Client: Which surface does my 74-residue minibinder cover on the flavin mononucleotide phosphatase YigB from Gammaproteobacteria?

Target: MKKLVAFDLDNTLWDVDPVIVRAEYAMESWFTERFPGFMSLFTASNRLGIRNALIAQTPSLAFDITSLRCETYKQALKQFGLSSEESAVVAESAMTVFSEWRQKVDLYPHVKNVLEVLRQDYQLVAISNGNADVYHPYIGLASYFDFAIRADQIGAAKPDPILFETALKKAEVDYTQMVHIGDHPVDDVSGAAAAGVKAIWFNRHGARRWDESWGVRADAEVHSLLELPDVIRSLLQ

Starting binder: SSLSPKARKIVETLEEMFAQNRKPYDPDFDDSKVIRLEEAIKALTPEEREKLKAEIAKKPNPMMRFFFHLLLRA

Predicted structure:
Amino acid sequence: MKKLVAFDLDNTLWDVDPVIVRAEYAMESWFTERFPGFMSLFTASNRLGIRNALIAQTPSLAFDITSLRCETYKQALKQFGLSSEESAVVAESAMTVFSEWRQKVDLYPHVKNVLEVLRQDYQLVAISNGNADVYHPYIGLASYFDFAIRADQIGAAKPDPILFETALKKAEVDYTQMVHIGDHPVDDVSGAAAAGVKAIWFNRHGARRWDESWGVRADAEVHSLLELPDVIRSLLQ
Amino acid sequence: SSLSPKARKIVETLEEMFAQNRKPYDPDFDDSKVIRLEEAIKALTPEEREKLKAEIAKKPNPMMRFFFHLLLRA
């Protein structure tokens, strides 16, 4: 079997914050048009209070951010005065809007070129804690990835080793034949290390300094995605 | 800056909250601080609020700017 190269998505292949902000504004417009006054109820503190109560009742929702967002809308819509049935229908419609906008990413430079080079010699997997769909046409990466592992589909999130172990099983490779690339020093680097998997810390532009409190250092650190083909070859010899 | 002491404190608090790429929905995010920010913004005069909006619009972090937008709604 070809060796496996795994990628984090958010903040590894694109900046996530602008994407989420645009999706949030699209949701705000959708609610404002259809439910006058709802967004005045749906304050920062009310959203956070509802979200925290849901996680306290059902801790697994912390690893299923899609369901958590939908349930937060449902509870807020019930507070606004909709029935349980109406709230569920409206929340699902709102989630469809958010999900479409959430996929409208701005890829970092060189992403497609680097993935094209890597796909010649490796299996490629996306391993993410977020709700980006790497196969979505708006992301434009479907032809590069052999499969994807999402926390909201597994019921656990990085740094839990289960996501990496699931990837090893599906790719039919052992832990010595896999490397994970991500920007998050705990979720990606320490998480991969906990599964015995090699990690490359993507420290974009070298903007951060490694903090020993984050745990086990990555096997390599890169500042540009262009470095990956050579670093991966070295690590997976 | 022409920000009042109250408005300046709001900016400083937001900058601290979003330091080191923190997210408003991290599990450790203190919702009592969010309530205090909403109350502090409500206590501003309309003129003070407009100056605060202009200052926040200059900040580079889009998530912080969006979070401020949510605080204004309260």
């Amino acid at each position: 079997m070809k060796k496996l190269v795994a990628f984090d998505l958010d903040n590894t292949l694109w900046d996530v914050d602008p994407v989420i902000v645009r999706a949030e504004y699209a949701m705000e417009s959708w609610f404002t048009e259809r439910f006058p006054g709802f967004m005045s109820l749906f304050t920062a503190s009310n959203r956070l209070g509802i979200r925290n109560a849901l996680i306290a009742q059902t801790p697994s929702l912390a690893f299923d951010i899609t369901s958590l967002r939908c349930e937060t809308y449902k509870q807020a819509l019930k507070q606004f005065g909709l029935s349980s049935e109406e709230s569920a229908v409206v929340a699902e419609s709102a989630m469809t809007v958010f999900s479409e906008w959430r996929q409208k990413v701005d890829l970092y430079p060189h992403v497609k070129n680097v993935l094209e080079v890597l796909r010649q010699d490796y299996q490629l997997v996306a391993i993410s804690n977020g709700n980006a769909d790497v196969y979505h046409p708006y992301i434009g990466l479907a032809s590069y990835f052999d499969f994807a592992i999402r926390a909201d589909q597994i019921g656990a999130a990085k740094p839990d080793p289960i996501l990496f172990e699931t990837a090893l099983k599906k790719a039919e490779v052992d832990y010595t034949q896999m490397v994970h690339i991500g920007d998050h020093p705990v979720d990606d680097v320490s998480g991969a290390a906990a599964a015995g998997v090699k990690a490359i810390w993507f420290n974009r532009h070298g903007a951060r300094r490694w903090d020993e409190s984050w745990g086990v250092r990555a096997d390599a650190e890169v500042h540009s995605l262009l470095e990956l083909p050579d670093v991966i070859r070295s690590l997976l010899q | 800056s022409s920000l009042s002491p109250k408005a300046r404190k709001i900016v400083e608090t937001l900058e601290e909250m979003f330091a080191q790429n923190r997210k408003p929905y991290d599990p450790d995010f203190d919702d009592s601080k969010v309530i205090r920010l909403e109350e502090a913004i409500k206590a501003l005069t309309p003129e003070e609020r407009e100056k605060l909006k202009a200052e926040i619009a200059k900040k580079p972090n889009p998530m912080m700017r969006f979070f401020f937008h949510l605080l204004l709604r309260a």

Consultant: A mostly helical face, where the target's nonpolar V21, A44 and L48 lie among its charged D17, E28 and R51. The binder meets it with helix 2, helix 4 and a loop. All structures and binding outcomes here are computed, not measured.

Client: What comes of N to Y at position 21 with M to R at position 63?

Consultant: Predicted affinity is higher, and this becomes the working design. On helix 4, methionine lies against the target's D17, I20 and V21; arginine concentrates on D17, forming a salt bridge. Loop position 21 has no stable contact either way. The pose shifts, and binder F67 reaches target L48. Charge pairing plausibly helps, but neither replacement is tested alone.

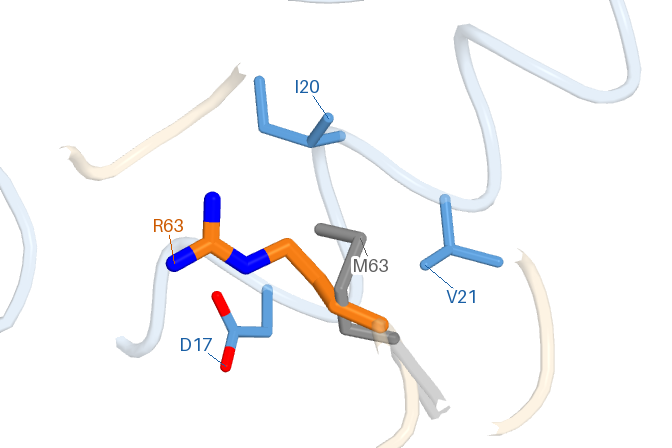
M to R at position 63 near target D17, I20 and V21, with the old side chain gray, the new orange and target residues blue. Throughout, dashed lines are the polar contacts of just the one model drawn; the discussion ignores those that don't recur across predictions.

Client: And D to N at position 28?

Consultant: The modelled interface deteriorates sharply. This loop aspartate only grazes target R51; asparagine has no lasting contact, and the binder sits differently. Losing a negative charge near arginine may be responsible.

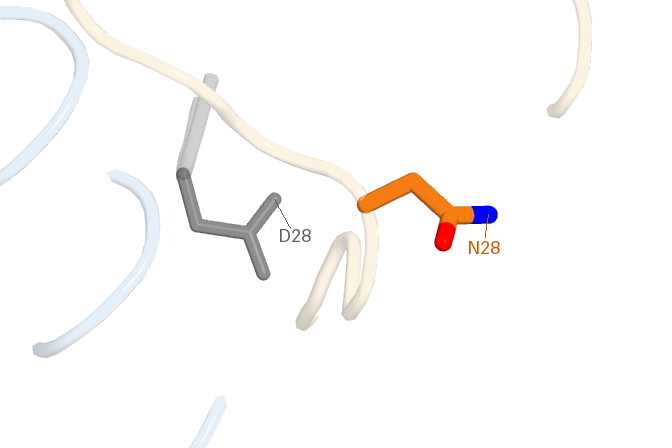
D to N at position 28, with the old binder overlaid on the new pose.

Client: What about P to K at position 62?

Consultant: Predicted affinity is much lower. Proline, in helix 4, rests on target D17, while lysine rests on P18, and binder F67 leaves target L48. Proline's rigid ring may help seat the helix.

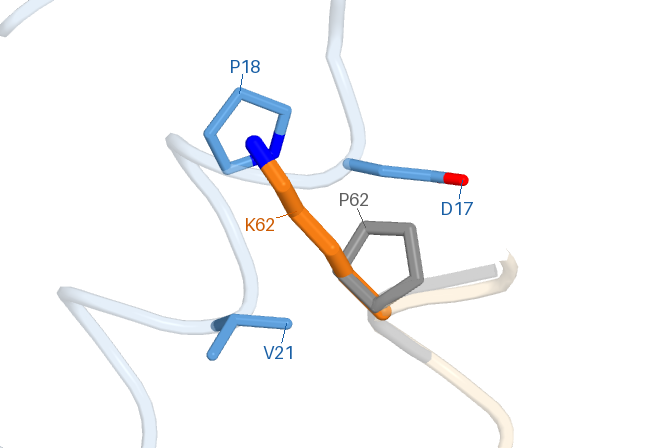
P to K at position 62, beside target D17, P18 and V21.

Client: How does F to S at position 29 fare?

Consultant: It is less likely to bind, by the model. The loop phenylalanine covers target L48 and makes a backbone hydrogen bond to N52. Serine hardly reaches either, probably being too small and polar to shield leucine.

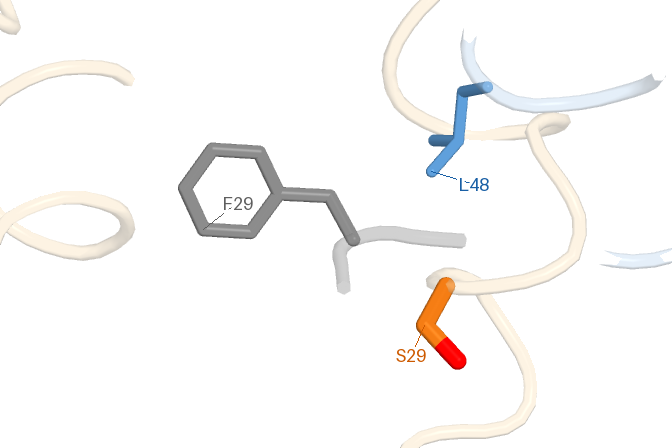
F to S at position 29, beside target L48.

Client: And V to M at position 34?

Consultant: Predicted affinity is far lower. From helix 2, valine fits against the target's A44, S45 and L48; methionine loses L48. A compact, branched side chain seems to suit this spot better than a long, flexible one.

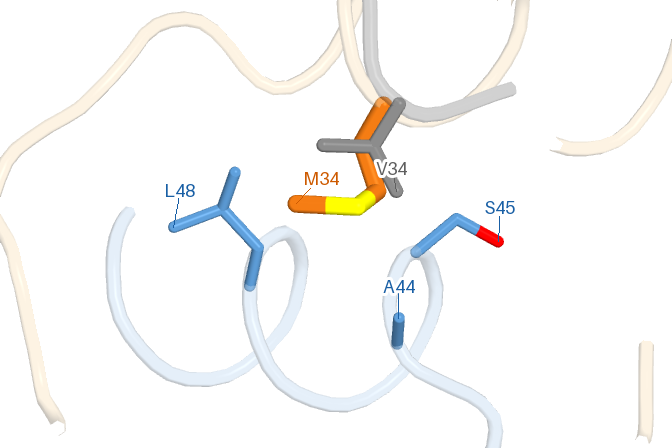
V to M at position 34, with target A44, S45 and L48.

Client: This round pairs R to N at position 22 with H to M at position 69.

Consultant: The modelled interface deteriorates greatly. Beforehand, the loop arginine brushes target H184, and the helix 4 histidine contacts target Y25 and hydrogen-bonds to E28. The variant cannot be placed reliably, so its contacts are unknown and neither replacement can be singled out.

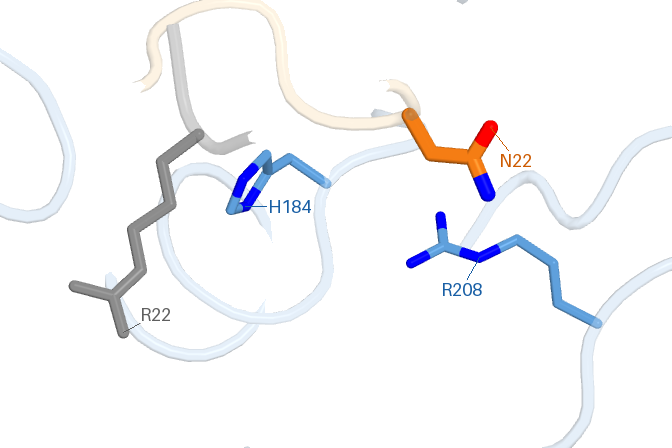
R to N at position 22, overlaid on the earlier pose near target H184 and R208.

Client: What does Q to M at position 20 do?

Consultant: Predicted affinity is lower. Neither loop residue holds a consistent contact with the target, so the contacts leave this unexplained.

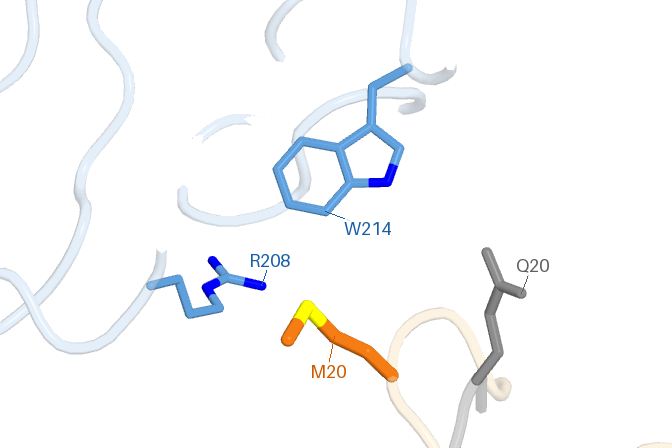
Q to M at position 20, with target R208 and W214.

Client: And F to N at position 66?

Consultant: By the model, binding is far less likely. The helix 4 phenylalanine spreads across the target's V21, E24 and Y25. With asparagine no dependable pose emerges, suggesting that a small amide cannot replace that broad nonpolar surface.

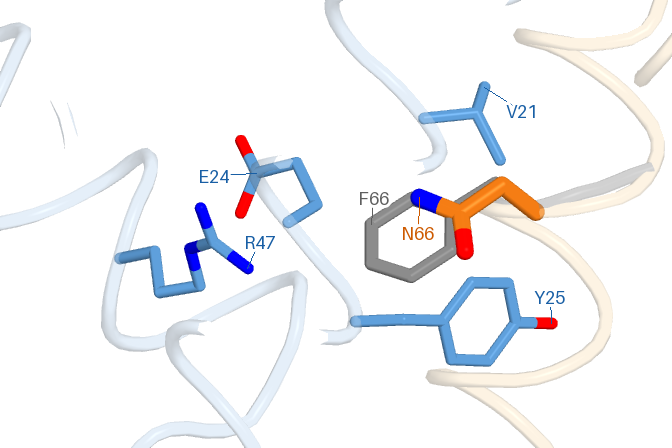
F to N at position 66, overlaid on the earlier pose near target V21, E24, Y25 and R47.

Client: How about P to Y at position 27?

Consultant: The modelled interface improves, and the working design takes the tyrosine. Both residues merely skim target L48 and R51. However, binder D28 gains a salt bridge to target R51, and binder R73 a hydrogen bond to the backbone of target M39. The benefit may be indirect, with the loop settling differently without proline.

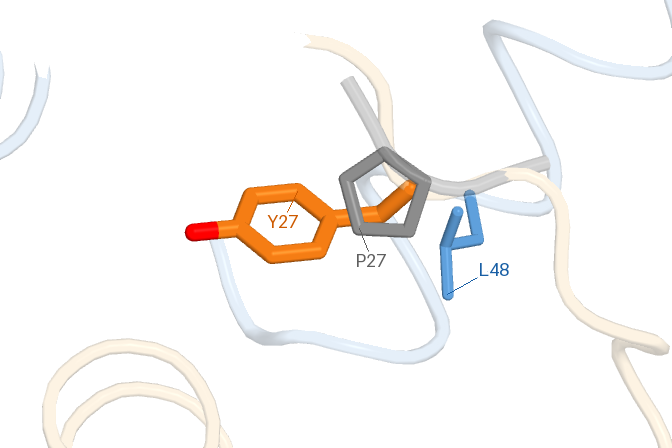
P to Y at position 27, near target L48.

Client: What happens with F to L at position 66?

Consultant: Predicted affinity is lower. Leucine retains the target's V21, E24 and Y25 but misses its E28, which phenylalanine now reaches. Some contacts appear elsewhere, while binder D28 loses its salt bridge. Size or aromatic shape appears to matter beyond being nonpolar.

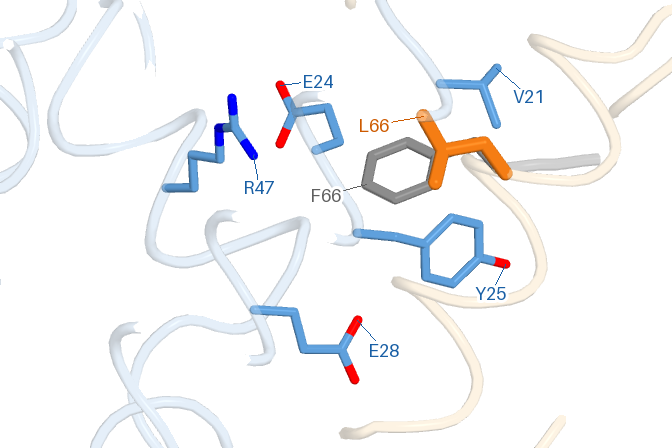
F to L at position 66, with target V21, E24, Y25, E28 and R47.

Client: And R to S at position 22 plus D to E at position 26?

Consultant: Predicted affinity is about the same, so neither is kept. Position 22 has no regular partner before or after. Loop position 26 switches its salt bridge from target R51 to R69, perhaps an even trade.

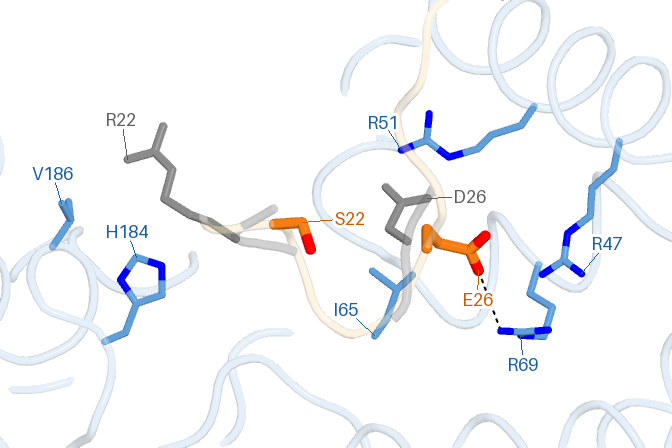
D to E at position 26 and R to S at position 22, with target R51, R69 and H184.

Client: What of D to E at position 28?

Consultant: The modelled interface holds roughly level, and aspartate stays. Glutamate loses some packing against target R51 but preserves the salt bridge. Alongside the earlier asparagine result, this suggests charge matters more than length.

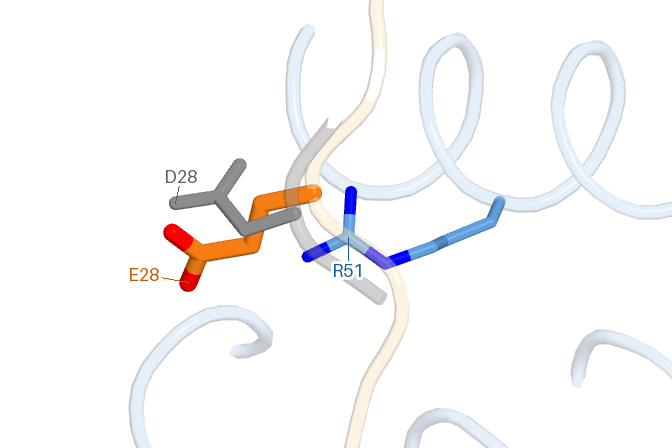
D to E at position 28, beside target R51.

Client: This round combines P to M at position 62 and H to W at position 69.

Consultant: The model makes that variant less likely to bind. Methionine extends proline's contact with target D17 to P18 and V21. Tryptophan still lies against target Y25 and E28 but lacks histidine's hydrogen bond, and binder D28 loses its salt bridge. Either replacement could be the cause.

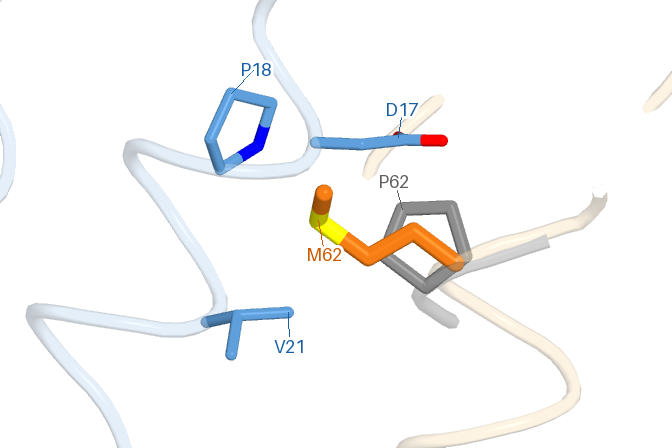
P to M at position 62, with target D17, P18 and V21.

Client: And H to K at position 69?

Consultant: There is little change in predicted affinity, so histidine remains. Lysine keeps the contact with target Y25 and swaps the hydrogen bond to target E28 for a salt bridge. Either polar partner seems to satisfy that carboxylate.

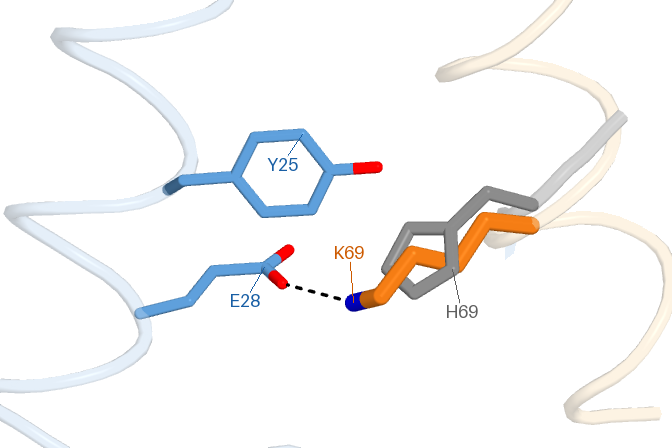
H to K at position 69, beside target Y25 and E28.

Client: What about Y to F at position 25?

Consultant: It is about as likely to bind, by the model, and is not adopted. The loop tyrosine touches the target's V16, I20, I65 and G130; phenylalanine retains I20 and I65. The hydroxyl looks dispensable.

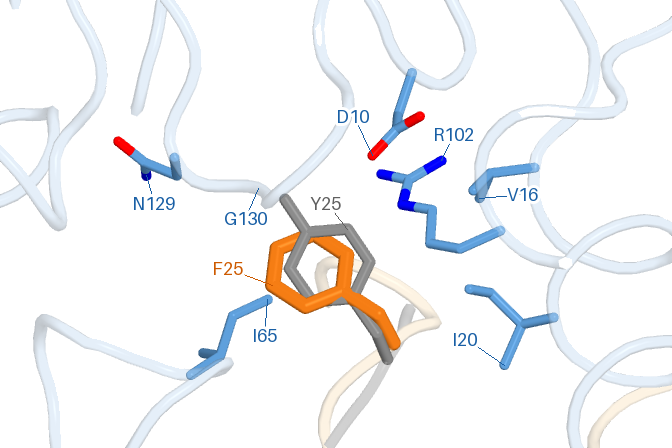
Y to F at position 25, with target V16, I20, I65 and G130.

Client: How does D to L at position 31 fare?

Consultant: Predicted affinity is higher, and leucine joins the working design. This helix 2 position gives up a hydrogen bond to target N52 and nestles against S45 and L48. Covering nonpolar surface apparently outweighs that loss and others, including binder F67's contact with target L48.

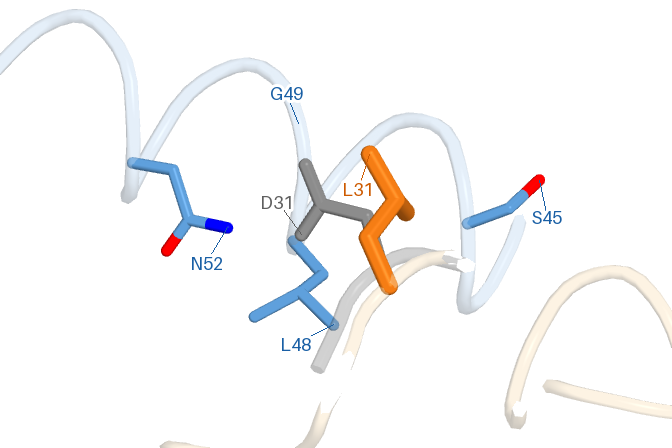
D to L at position 31, with target S45, L48, G49 and N52.

Client: And E to L at position 38?

Consultant: The modelled interface deteriorates severely. The helix 2 glutamate hydrogen-bonds to target S45 and to the backbone of A44 and S45. The variant has no trustworthy pose, plausibly because a leucine side chain cannot make those bonds.

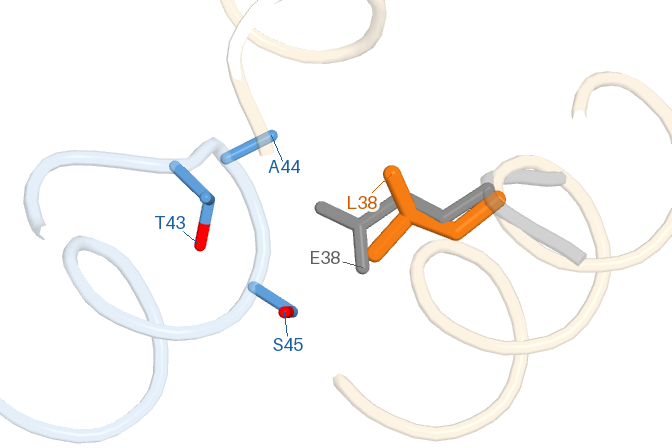
E to L at position 38, overlaid on the earlier pose near target T43, A44 and S45.

Client: What about Y to V at position 25 with L to T at position 31?

Consultant: Predicted affinity is lower. Valine keeps target I20 but loses tyrosine's contact with I65 and its current hydrogen bond to N131. Threonine exchanges leucine's packing on target S45 and L48 for a hydrogen bond to N52. Both shed nonpolar contact, and their effects cannot be separated.

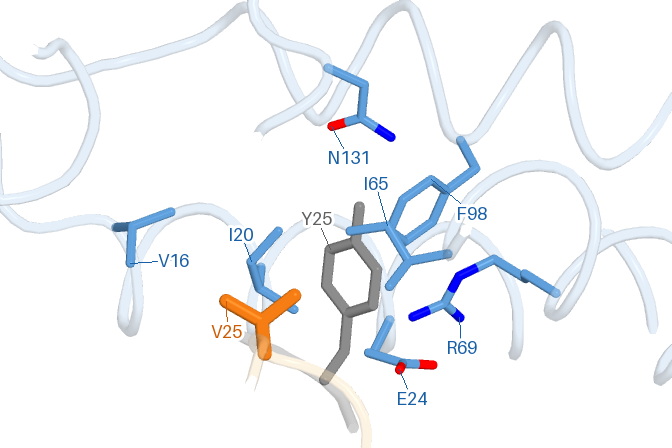
Y to V at position 25, with target V16, I20, I65 and N131.

Client: Which design comes out best overall?

Consultant: The one carrying Y21, Y27, L31 and R63. Its predicted affinity is far higher than at the start, and its interface is modelled with confidence.

Sequence: SSLSPKARKIVETLEEMFAQYRKPYDYDFDLSKVIRLEEAIKALTPEEREKLKAEIAKKPNPRMRFFFHLLLRA

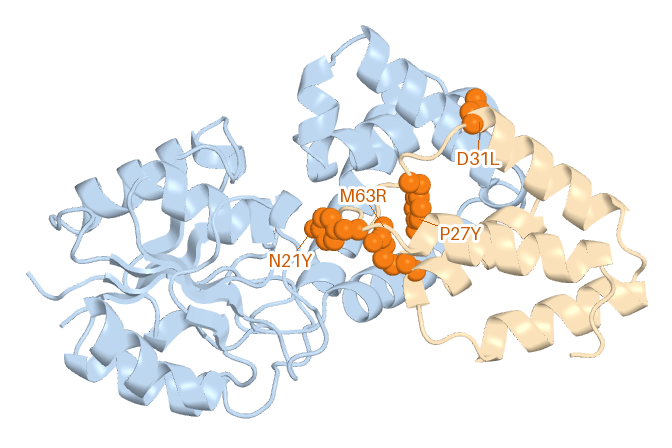
The final complex, with the target pale blue, the binder pale orange and side chains that differ from the start as orange spheres.

Client: So what does this target want from a binder?

Consultant: The predictions favor fitted nonpolar contacts bordered by matched polar ones. On binder helix 4, that means proline at 62, phenylalanine at 66 over target V21 and Y25, and histidine or lysine at 69 facing target E28. Arginine at 63 complements target D17, though its predicted gain comes only together with tyrosine at 21.

On helix 2, they favor leucine at 31 and valine at 34 against target S45 and L48, with glutamate at 38 bonding to the target backbone. In the loop, they favor aromatic rings at 25 for target I20 and I65 and at 29 near target L48, tyrosine over proline at 27, and acidic residues at 26 and 28 near the target's arginines.

They argue against shrinking binder positions 29 or 66, removing the charge at 28 or 38, and placing lysine at 62 or methionine at 20 or 34.